Designing a minibinder for a KEOPS complex subunit

How does a small protein hold on to a surface that offers both an exposed strand and the side of a helix? The strand has backbone groups that need hydrogen bond partners, while the helix mixes greasy side chains with charged ones that are costly to bury. That is the problem posed by our target, a subunit of the KEOPS complex. All structures and outcomes here are model predictions, and experiments might tell a different story.

The target sequence is: MRAAVTMVEVETEMAWVGDLAKAEALLSAIEGHDSADIELVTECDGEQAGIRIIVKGNDLREVREQVDSLLAALASAEAEYDSNN

We start from this 93-residue minibinder: NEEEEEEERITIRMAFTPTDSKGEPPRLSVSLSIKEKKEKHHKKKKKKIKISQEEAQEKASELVKKFSYKLEKGTGMLEILREAAKELFKILQ

Structure prediction before any mutation:
Amino acid sequence: MRAAVTMVEVETEMAWVGDLAKAEALLSAIEGHDSADIELVTECDGEQAGIRIIVKGNDLREVREQVDSLLAALASAEAEYDSNN
Amino acid sequence: NEEEEEEERITIRMAFTPTDSKGEPPRLSVSLSIKEKKEKHHKKKKKKIKISQEEAQEKASELVKKFSYKLEKGTGMLEILREAAKELFKILQ
């Protein structure tokens, strides 16, 4: 009957795979981002790792800003890591 | 009583998978899914998402081509993901 509730469920999933040391540096760079669910998955040999980052929200603008903030931090950490390794 | 509130639920799932542990070159993979709740009767009001699932998939494919090109230029993989995400969110506005 009353259906004026406009809900936008936004879910963004991002994935990255690389060596474990780089993954740890990337995770360190986003420790303060409480708006995202972050999973670290390591390979059985302990040398490779995957990172899954999930950002959910019901406001497209907020999710966009959260994703951009996360990716900016990750991109900066990647550049710094690659520069030093 | 079983006529619950109708809500529009748009789920956007972006998945960027750098090329993996198999030694392949990096690839950008983008998928965009818009899950609309089964709408009952909103024959007039505009939605927050203005494009269909099919249009969203077409736009995502265009983004894959565009940003795959940047991988060849040596741009950092996460910076490419950031740019791709910005473009995807623009599509949804």
């Amino acid at each position: 009957m009353r259906a004026a509730v406009t809900m936008v469920e936004v879910e963004t999933e991002m994935a990255w795979v690389g060596d474990l040391a780089k993954a740890e540096a990337l995770l360190s760079a986003i420790e303060g981002h409480d708006s995202a669910d972050i999973e670290l998955v390591t390979e059985c040999d302990g040398e490779q790792a995957g990172i899954r980052i999930i950002v959910k929200g019901n406001d497209l603008r907020e999710v966009r800003e959260q994703v951009d903030s996360l990716l900016a931090a990750l991109a900066s950490a990647e550049a710094e890591y690659d520069s030093n390794n | 009583n079983e006529e619950e509130e109708e809500e529009e639920r748009i789920t956007i799932r972006m998945a960027f998978t750098p090329t993996d542990s198999k030694g392949e070159p990096p690839r950008l993979s983008v998928s965009l899914s818009i899950k609309e709740k089964k709408e009952k009767h909103h024959k007039k009001k505009k939605k927050k998402i203005k494009i269909s699932q099919e249009e969203a998939q077409e736009k995502a494919s265009e983004l894959v081509k565009k940003f795959s090109y940047k991988l060849e230029k040596g741009t950092g993989m996460l910076e490419i993901l950031r740019e791709a995400a910005k473009e995807l969110f623009k599509i949804l506005q």

In the starting model, the binder's first strand pairs with the target strand from M7 to A15. Its second helix lays L78, R82, F89 and L92 along the target helix that runs from L60 to E78. Mutations are always in the binder, and each trial is compared with the reference, the best design so far.

Trial 1. With I49V and Q93R, predicted affinity is essentially unchanged. Loop residue I49 only grazes target L60, and the shorter valine has no steady contact. At the binder's tip, Q93 brushes target L60 and R64, and arginine brushes just L60. Both seem peripheral in this model, and the starting design remains the reference.

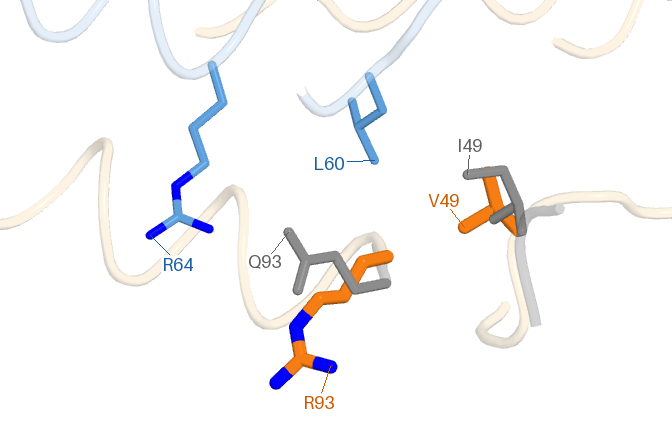
Q93R and I49V near target L60 and R64, with old side chains in gray, new ones in orange and target residues in blue, as in all close-ups. The close-ups each come from a single predicted structure, whose polar contacts are dashed; only those that persist from model to model count as bonds in the text.

Trial 2. E7L and F89H together are expected neither to help nor to hurt. In the opening loop, leucine keeps the contact with target M7 and adds E9. On the helix, F89 lies against target L60, V63, R64 and V67; histidine gives up V63 but hydrogen bonds to target T12. The polar gain may offset the nonpolar loss. We keep neither mutation.

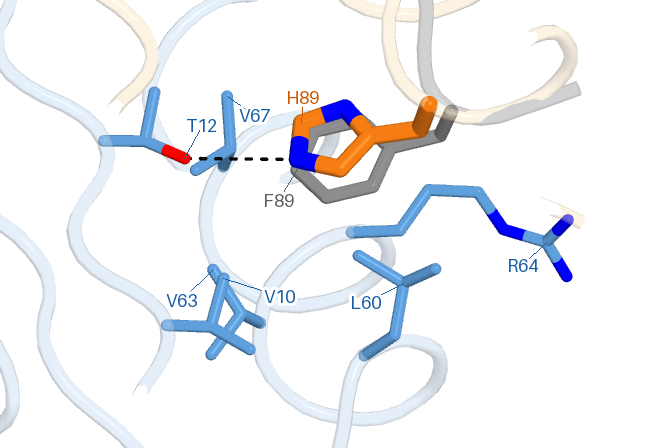
F89H among target T12, L60, V63, R64 and V67.

Trial 3. L78K with R82M gives a far poorer predicted binder. In the reference, L78 nestles among target W16, L26, L74, A75 and E78, while R82 forms a salt bridge with target D68 and leans on L71 and A72. The mutant cannot be placed reliably, so we have no new contacts to read. Putting charge in a greasy pocket and removing a salt bridge could each be responsible.

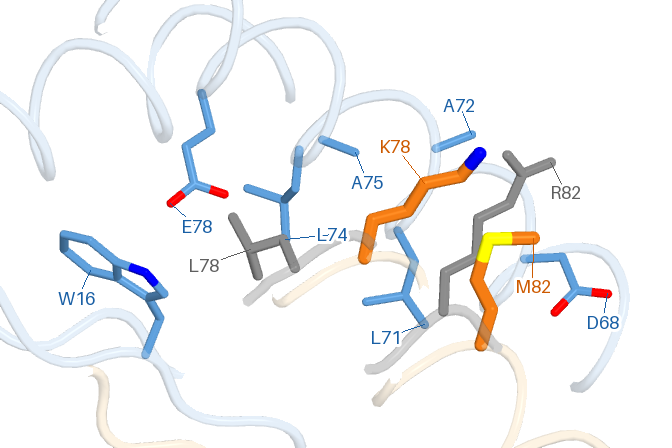
L78K and R82M with target W16, D68, L71, L74 and E78.

Trial 4. E6K and E8L leave predicted binding about where it is. Loop position 6, previously free, gains a backbone hydrogen bond to target M7. On the strand, L8 keeps the backbone bond that E8 makes to target M7, adds one to E9 and touches T6. Extra pairing at this end brings no evident benefit, and the reference stands.

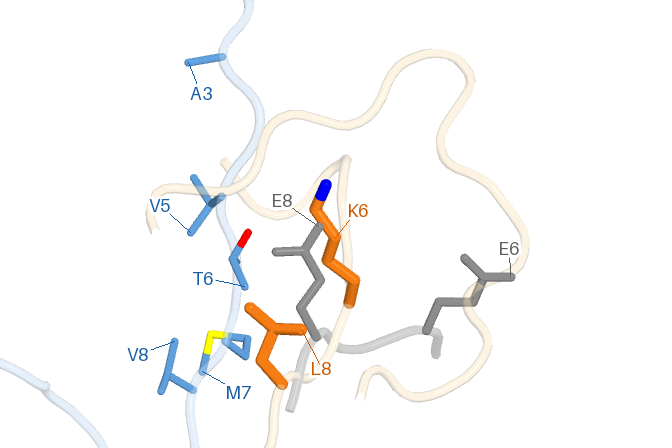
E8L and E6K beside target V5, T6, M7 and V8.

Trial 5. The pair M77S and L78F is predicted to stabilize the complex. Both sit at the start of the second helix and retain their backbone hydrogen bonds to target E78. Unlike methionine, serine adds side-chain hydrogen bonds to target W16 and E78. Phenylalanine meets the same pocket residues as leucine, and its broad ring plausibly fills the space better. We cannot divide the credit, and both enter the new reference.

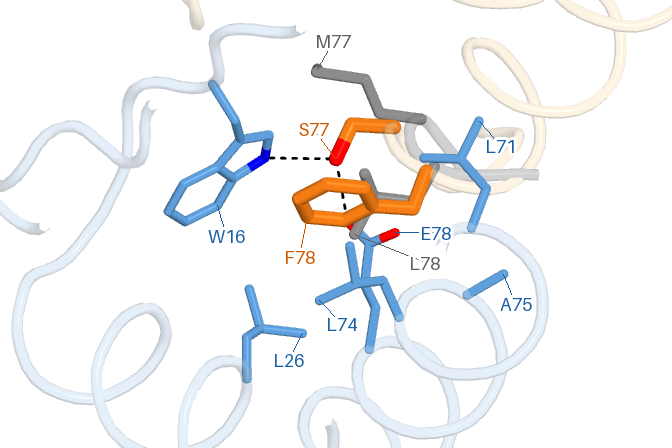
L78F and M77S with target W16, L26, L74, A75 and E78.

Trial 6. Predicted affinity rises with I10V and P18A, and the binder shifts on the target. Strand residue I10 touches target V10 and pairs with E9 and E11, whereas valine pairs with M7 and E9. Just past the strand, P18 only rests against target V17, but alanine makes backbone hydrogen bonds to A15 and V17. Proline lacks an amide hydrogen, so replacing it may let the pairing extend, though either mutation could matter. Both carry forward.

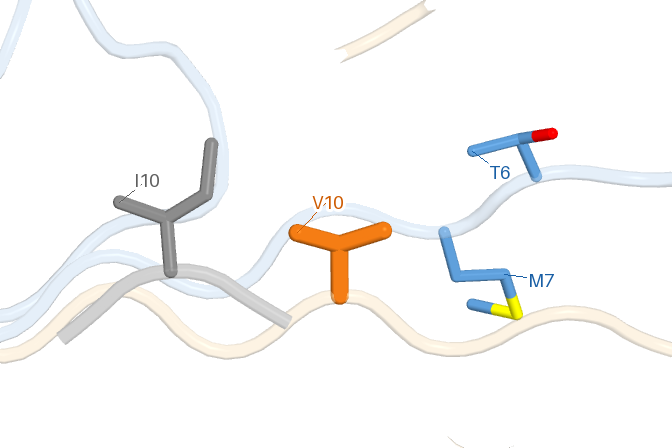
I10V near target T6 and M7, with the old binder superimposed on the new pose.

Trial 7. K86Q and Q93R make no appreciable difference to predicted affinity. On the helix, a salt bridge from K86 to target D68 becomes a hydrogen bond from glutamine, suggesting that a neutral polar partner suffices here. R93 again only skims target L60. Neither is retained.

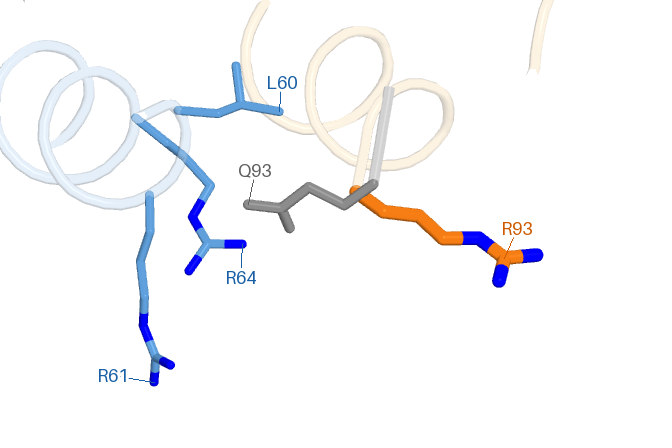
Q93R near target L60, R61 and R64.

Trial 8. A design with T11L and L81W is predicted to bind more weakly. Strand position 11 hardly reaches target E9 with either side chain. Helix residue L81 contacts target L71, and tryptophan extends to target M14 too, but binder E8 loses its hydrogen bonds to target V5 and T6. Perhaps the bulky ring disturbs the fit between strand and helix. The reference is unchanged.

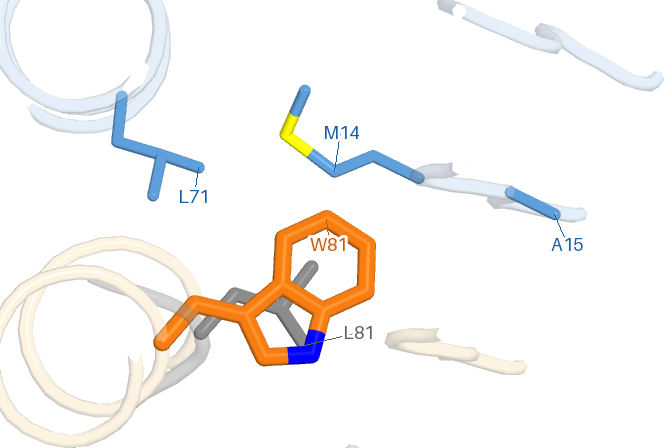
L81W beside target M14, A15 and L71.

Trial 9. E8Q combined with F89Y is expected to hurt. Glutamine keeps the backbone bond to target M7 but loses the hydrogen bonds that E8 makes to V5 and T6. Tyrosine hydrogen bonds to target T12, as histidine does, yet gives up V67 as well as V63. Its hydroxyl may draw the ring away from this nonpolar patch, although E8Q could also contribute. We discard both.

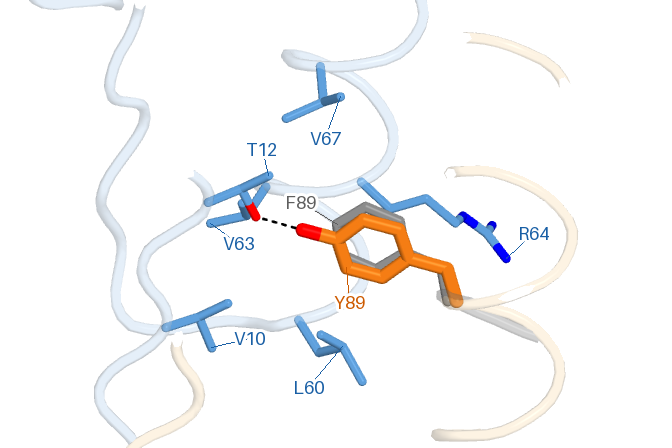
F89Y with target T12, L60, V63, R64 and V67.

Trial 10. F16I, on its own, makes a better predicted binder. This strand position keeps its backbone bonds to target E13 and A15 while losing the ring's contacts with T12 and M14. Binder T19 gains a contact with target V17, but hydrogen bonds elsewhere disappear, so the contacts do not readily explain the gain. One possibility is that β-branched isoleucine suits the strand better. This becomes the reference.

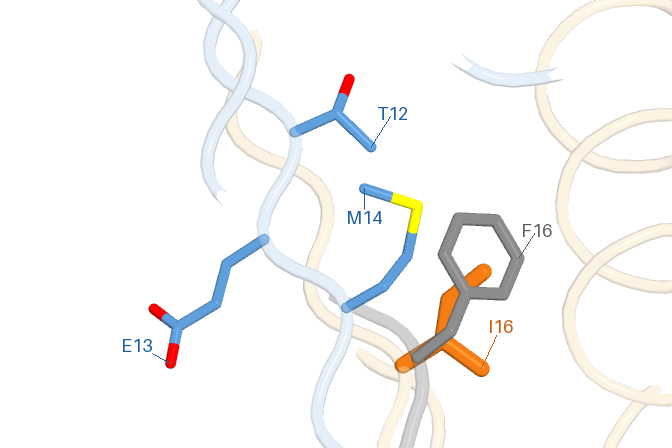
F16I opposite target T12, E13 and M14.

Trial 11. With D20Q, predicted affinity holds level. Loop residue D20 forms a salt bridge with target K22 but also sits near the like charge of target E78. Glutamine removes that repulsion and settles for a hydrogen bond to K22, keeping the backbone bond to V17. The effects may cancel, and D20 stays.

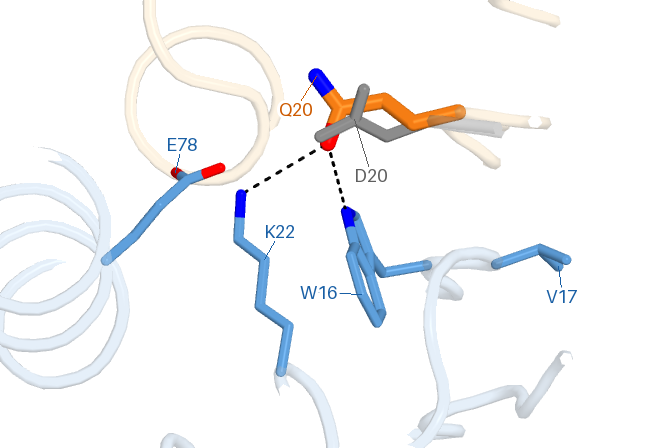
D20Q near target V17, K22 and E78.

Trial 12. E5I and D20K are predicted to bind about as well as the reference. In the opening loop, E5 grazes target A3, and isoleucine grazes A3 and V5. K20 loses the salt bridge to target K22 and the repulsion from E78, while its backbone still bonds to V17. Charge at position 20 seems to matter little, and neither mutation is adopted.

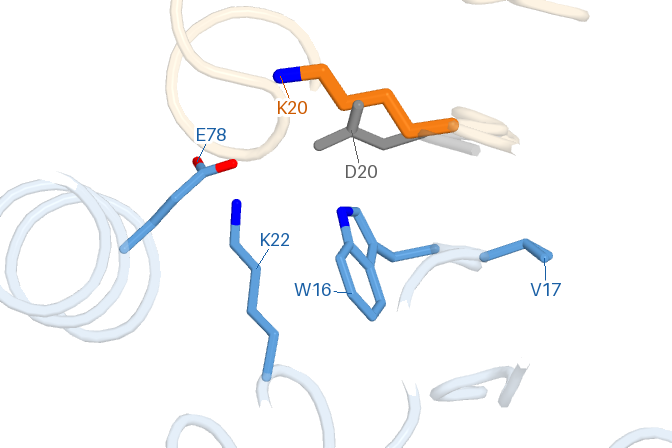
D20K near target V17, K22 and E78.

Trial 13. Predicted affinity falls sharply with F78R and Q93N. Arginine retains target W16 and forms a salt bridge with E78, but abandons L26, L74 and A75 and approaches the positive K22. Binder S77 also loses its backbone bond to target E78. Position 93 remains marginal, brushing target L60 and R64, so the poorly filled pocket is the likelier cause, consistent with the lysine in trial 3. The reference stands.

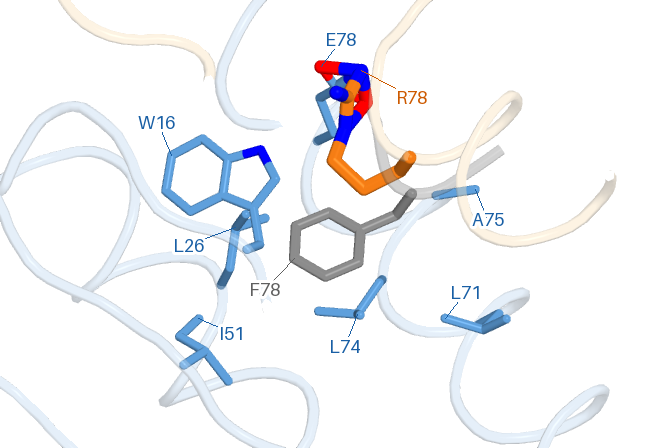
F78R with target W16, L26, L74, A75 and E78.

Trial 14. E5I together with T19G is expected to help. Position 5 goes from grazing target A3 to resting on M7, a suitable nonpolar partner, while glycine gives up the loop contact that T19 makes with target V17. The binder shifts, and its V10 now pairs with target E11 in place of M7. Since E5I brings no gain in trial 12, glycine's flexibility or the combination may be what counts. Both join the reference.

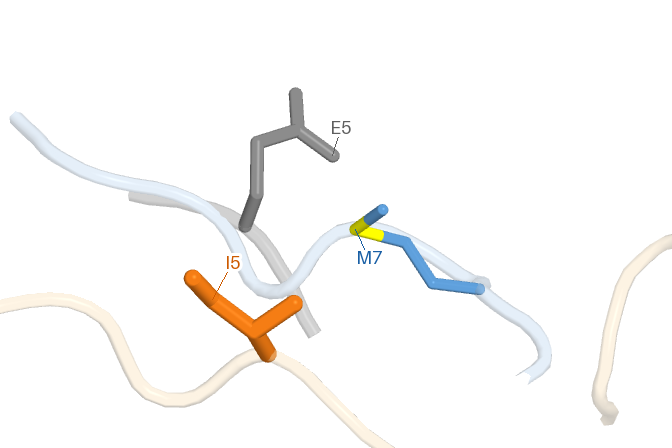
E5I beside target M7, with the old binder superimposed on the new pose.

Trial 15. K46P and E79K are predicted to destabilize the complex. Loop position 46 goes from a slight touch on target T6 to a backbone hydrogen bond with it. Helix position 79 only skirts target A75 and E78, whichever charge it carries. These contacts leave the loss unexplained, and we drop both mutations.

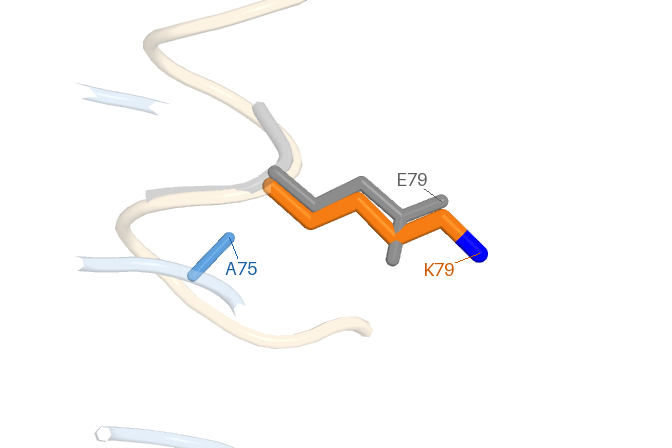
E79K near target A75.

Trial 16. The mutant with M14F and K86H is predicted to bind much more weakly. Phenylalanine preserves methionine's backbone bonds to target E13 and A15 and its contact with target M14, and adds T12. Position 86 trades a faint contact with target D68 for one with R64. Farther off, binder S77 loses its hydrogen bond to target W16. A rigid ring may crowd a spot where methionine can bend, but that is uncertain. Neither is kept.

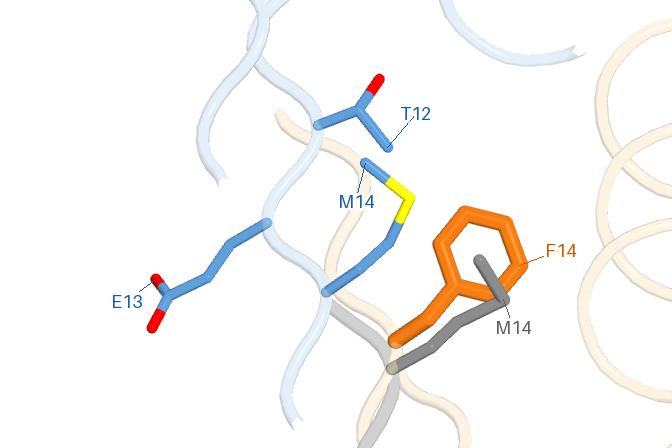
M14F opposite target T12, E13 and M14.

Trial 17. T17E and G76P have little net effect on predicted binding. Strand position 17 remains only just in reach of target V17. In the loop before the second helix, proline sits against target E78, which glycine scarcely reaches. Hydrogen bonds from binder A18 to target V17 and from the S77 side chain to target E78 are lost, perhaps offsetting that contact. We keep the reference.

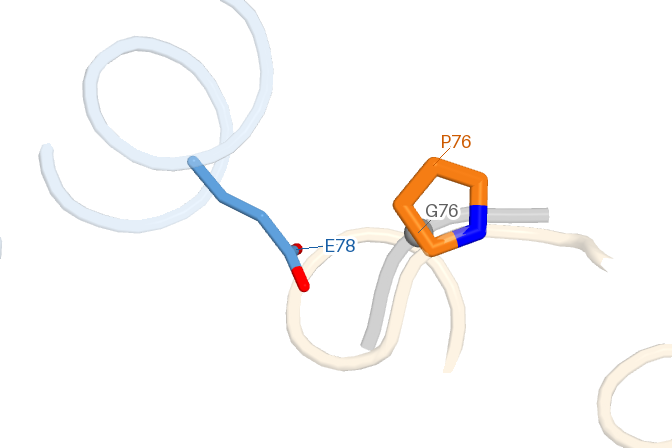
G76P beside target E78.

Trial 18. For I5V with E8I, predicted affinity stays much the same. The shorter valine loosens the contact with target M7 and brushes V5. I8 keeps glutamate's backbone bonds to target M7 and E9 and adds a contact with T6. As in trial 4, position 8 appears to work mainly through its backbone. Neither mutation is taken forward.

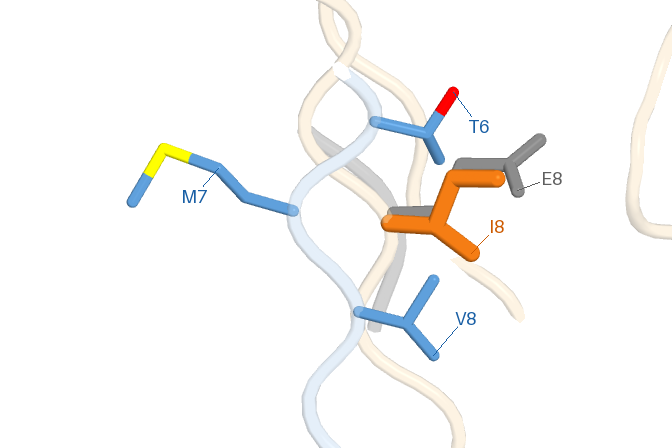
E8I beside target T6, M7 and V8.

The best design is therefore the one from trial 14, carrying E5I, I10V, F16I, P18A, T19G, M77S and L78F. It is a far better predicted binder than the start, and its interface is modelled with confidence.

Its sequence is: NEEEIEEERVTIRMAITAGDSKGEPPRLSVSLSIKEKKEKHHKKKKKKIKISQEEAQEKASELVKKFSYKLEKGTGSFEILREAAKELFKILQ

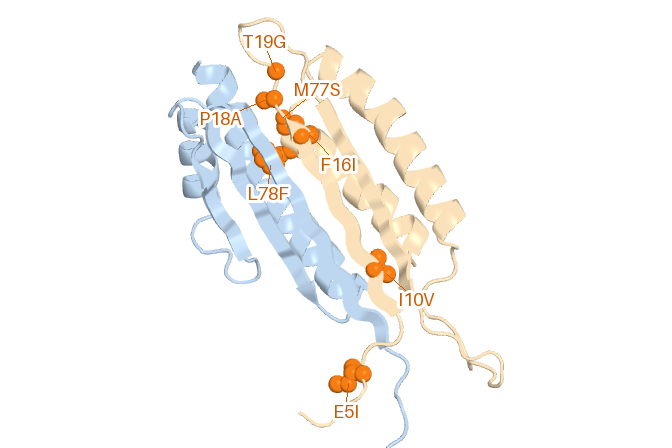
The final complex, with the target in pale blue, the binder in pale orange and side chains that differ from the start as orange spheres.

So what does this target want? The predictions favor a long strand pairing, with binder positions 8, 10, 12, 14, 16 and 18 making backbone hydrogen bonds to the target from M7 to V17. They favor isoleucine over phenylalanine at 16, and the best design has valine at 10, flexible methionine at 14, alanine in place of proline at 18 and glycine at 19. Binder R9 and R13 complement target E9 and E13, and I5 covers target M7.

On the helix, the predictions favor a large hydrophobic side chain at 78, in the pocket of target W16, L26, L74 and A75, with a small hydrogen-bonding residue at 77 reaching W16 and E78. The best design also keeps L81 against target L71, R82 paired with D68, and F89 and L92 on the patch around L60, V63 and V67.

Above all, the models argue against positive charge at 78. They also suggest caution with large rings at 14 and 81 and with tyrosine at 89, although each is tested only alongside another mutation. Positions 20 and 93 appear to offer little to gain.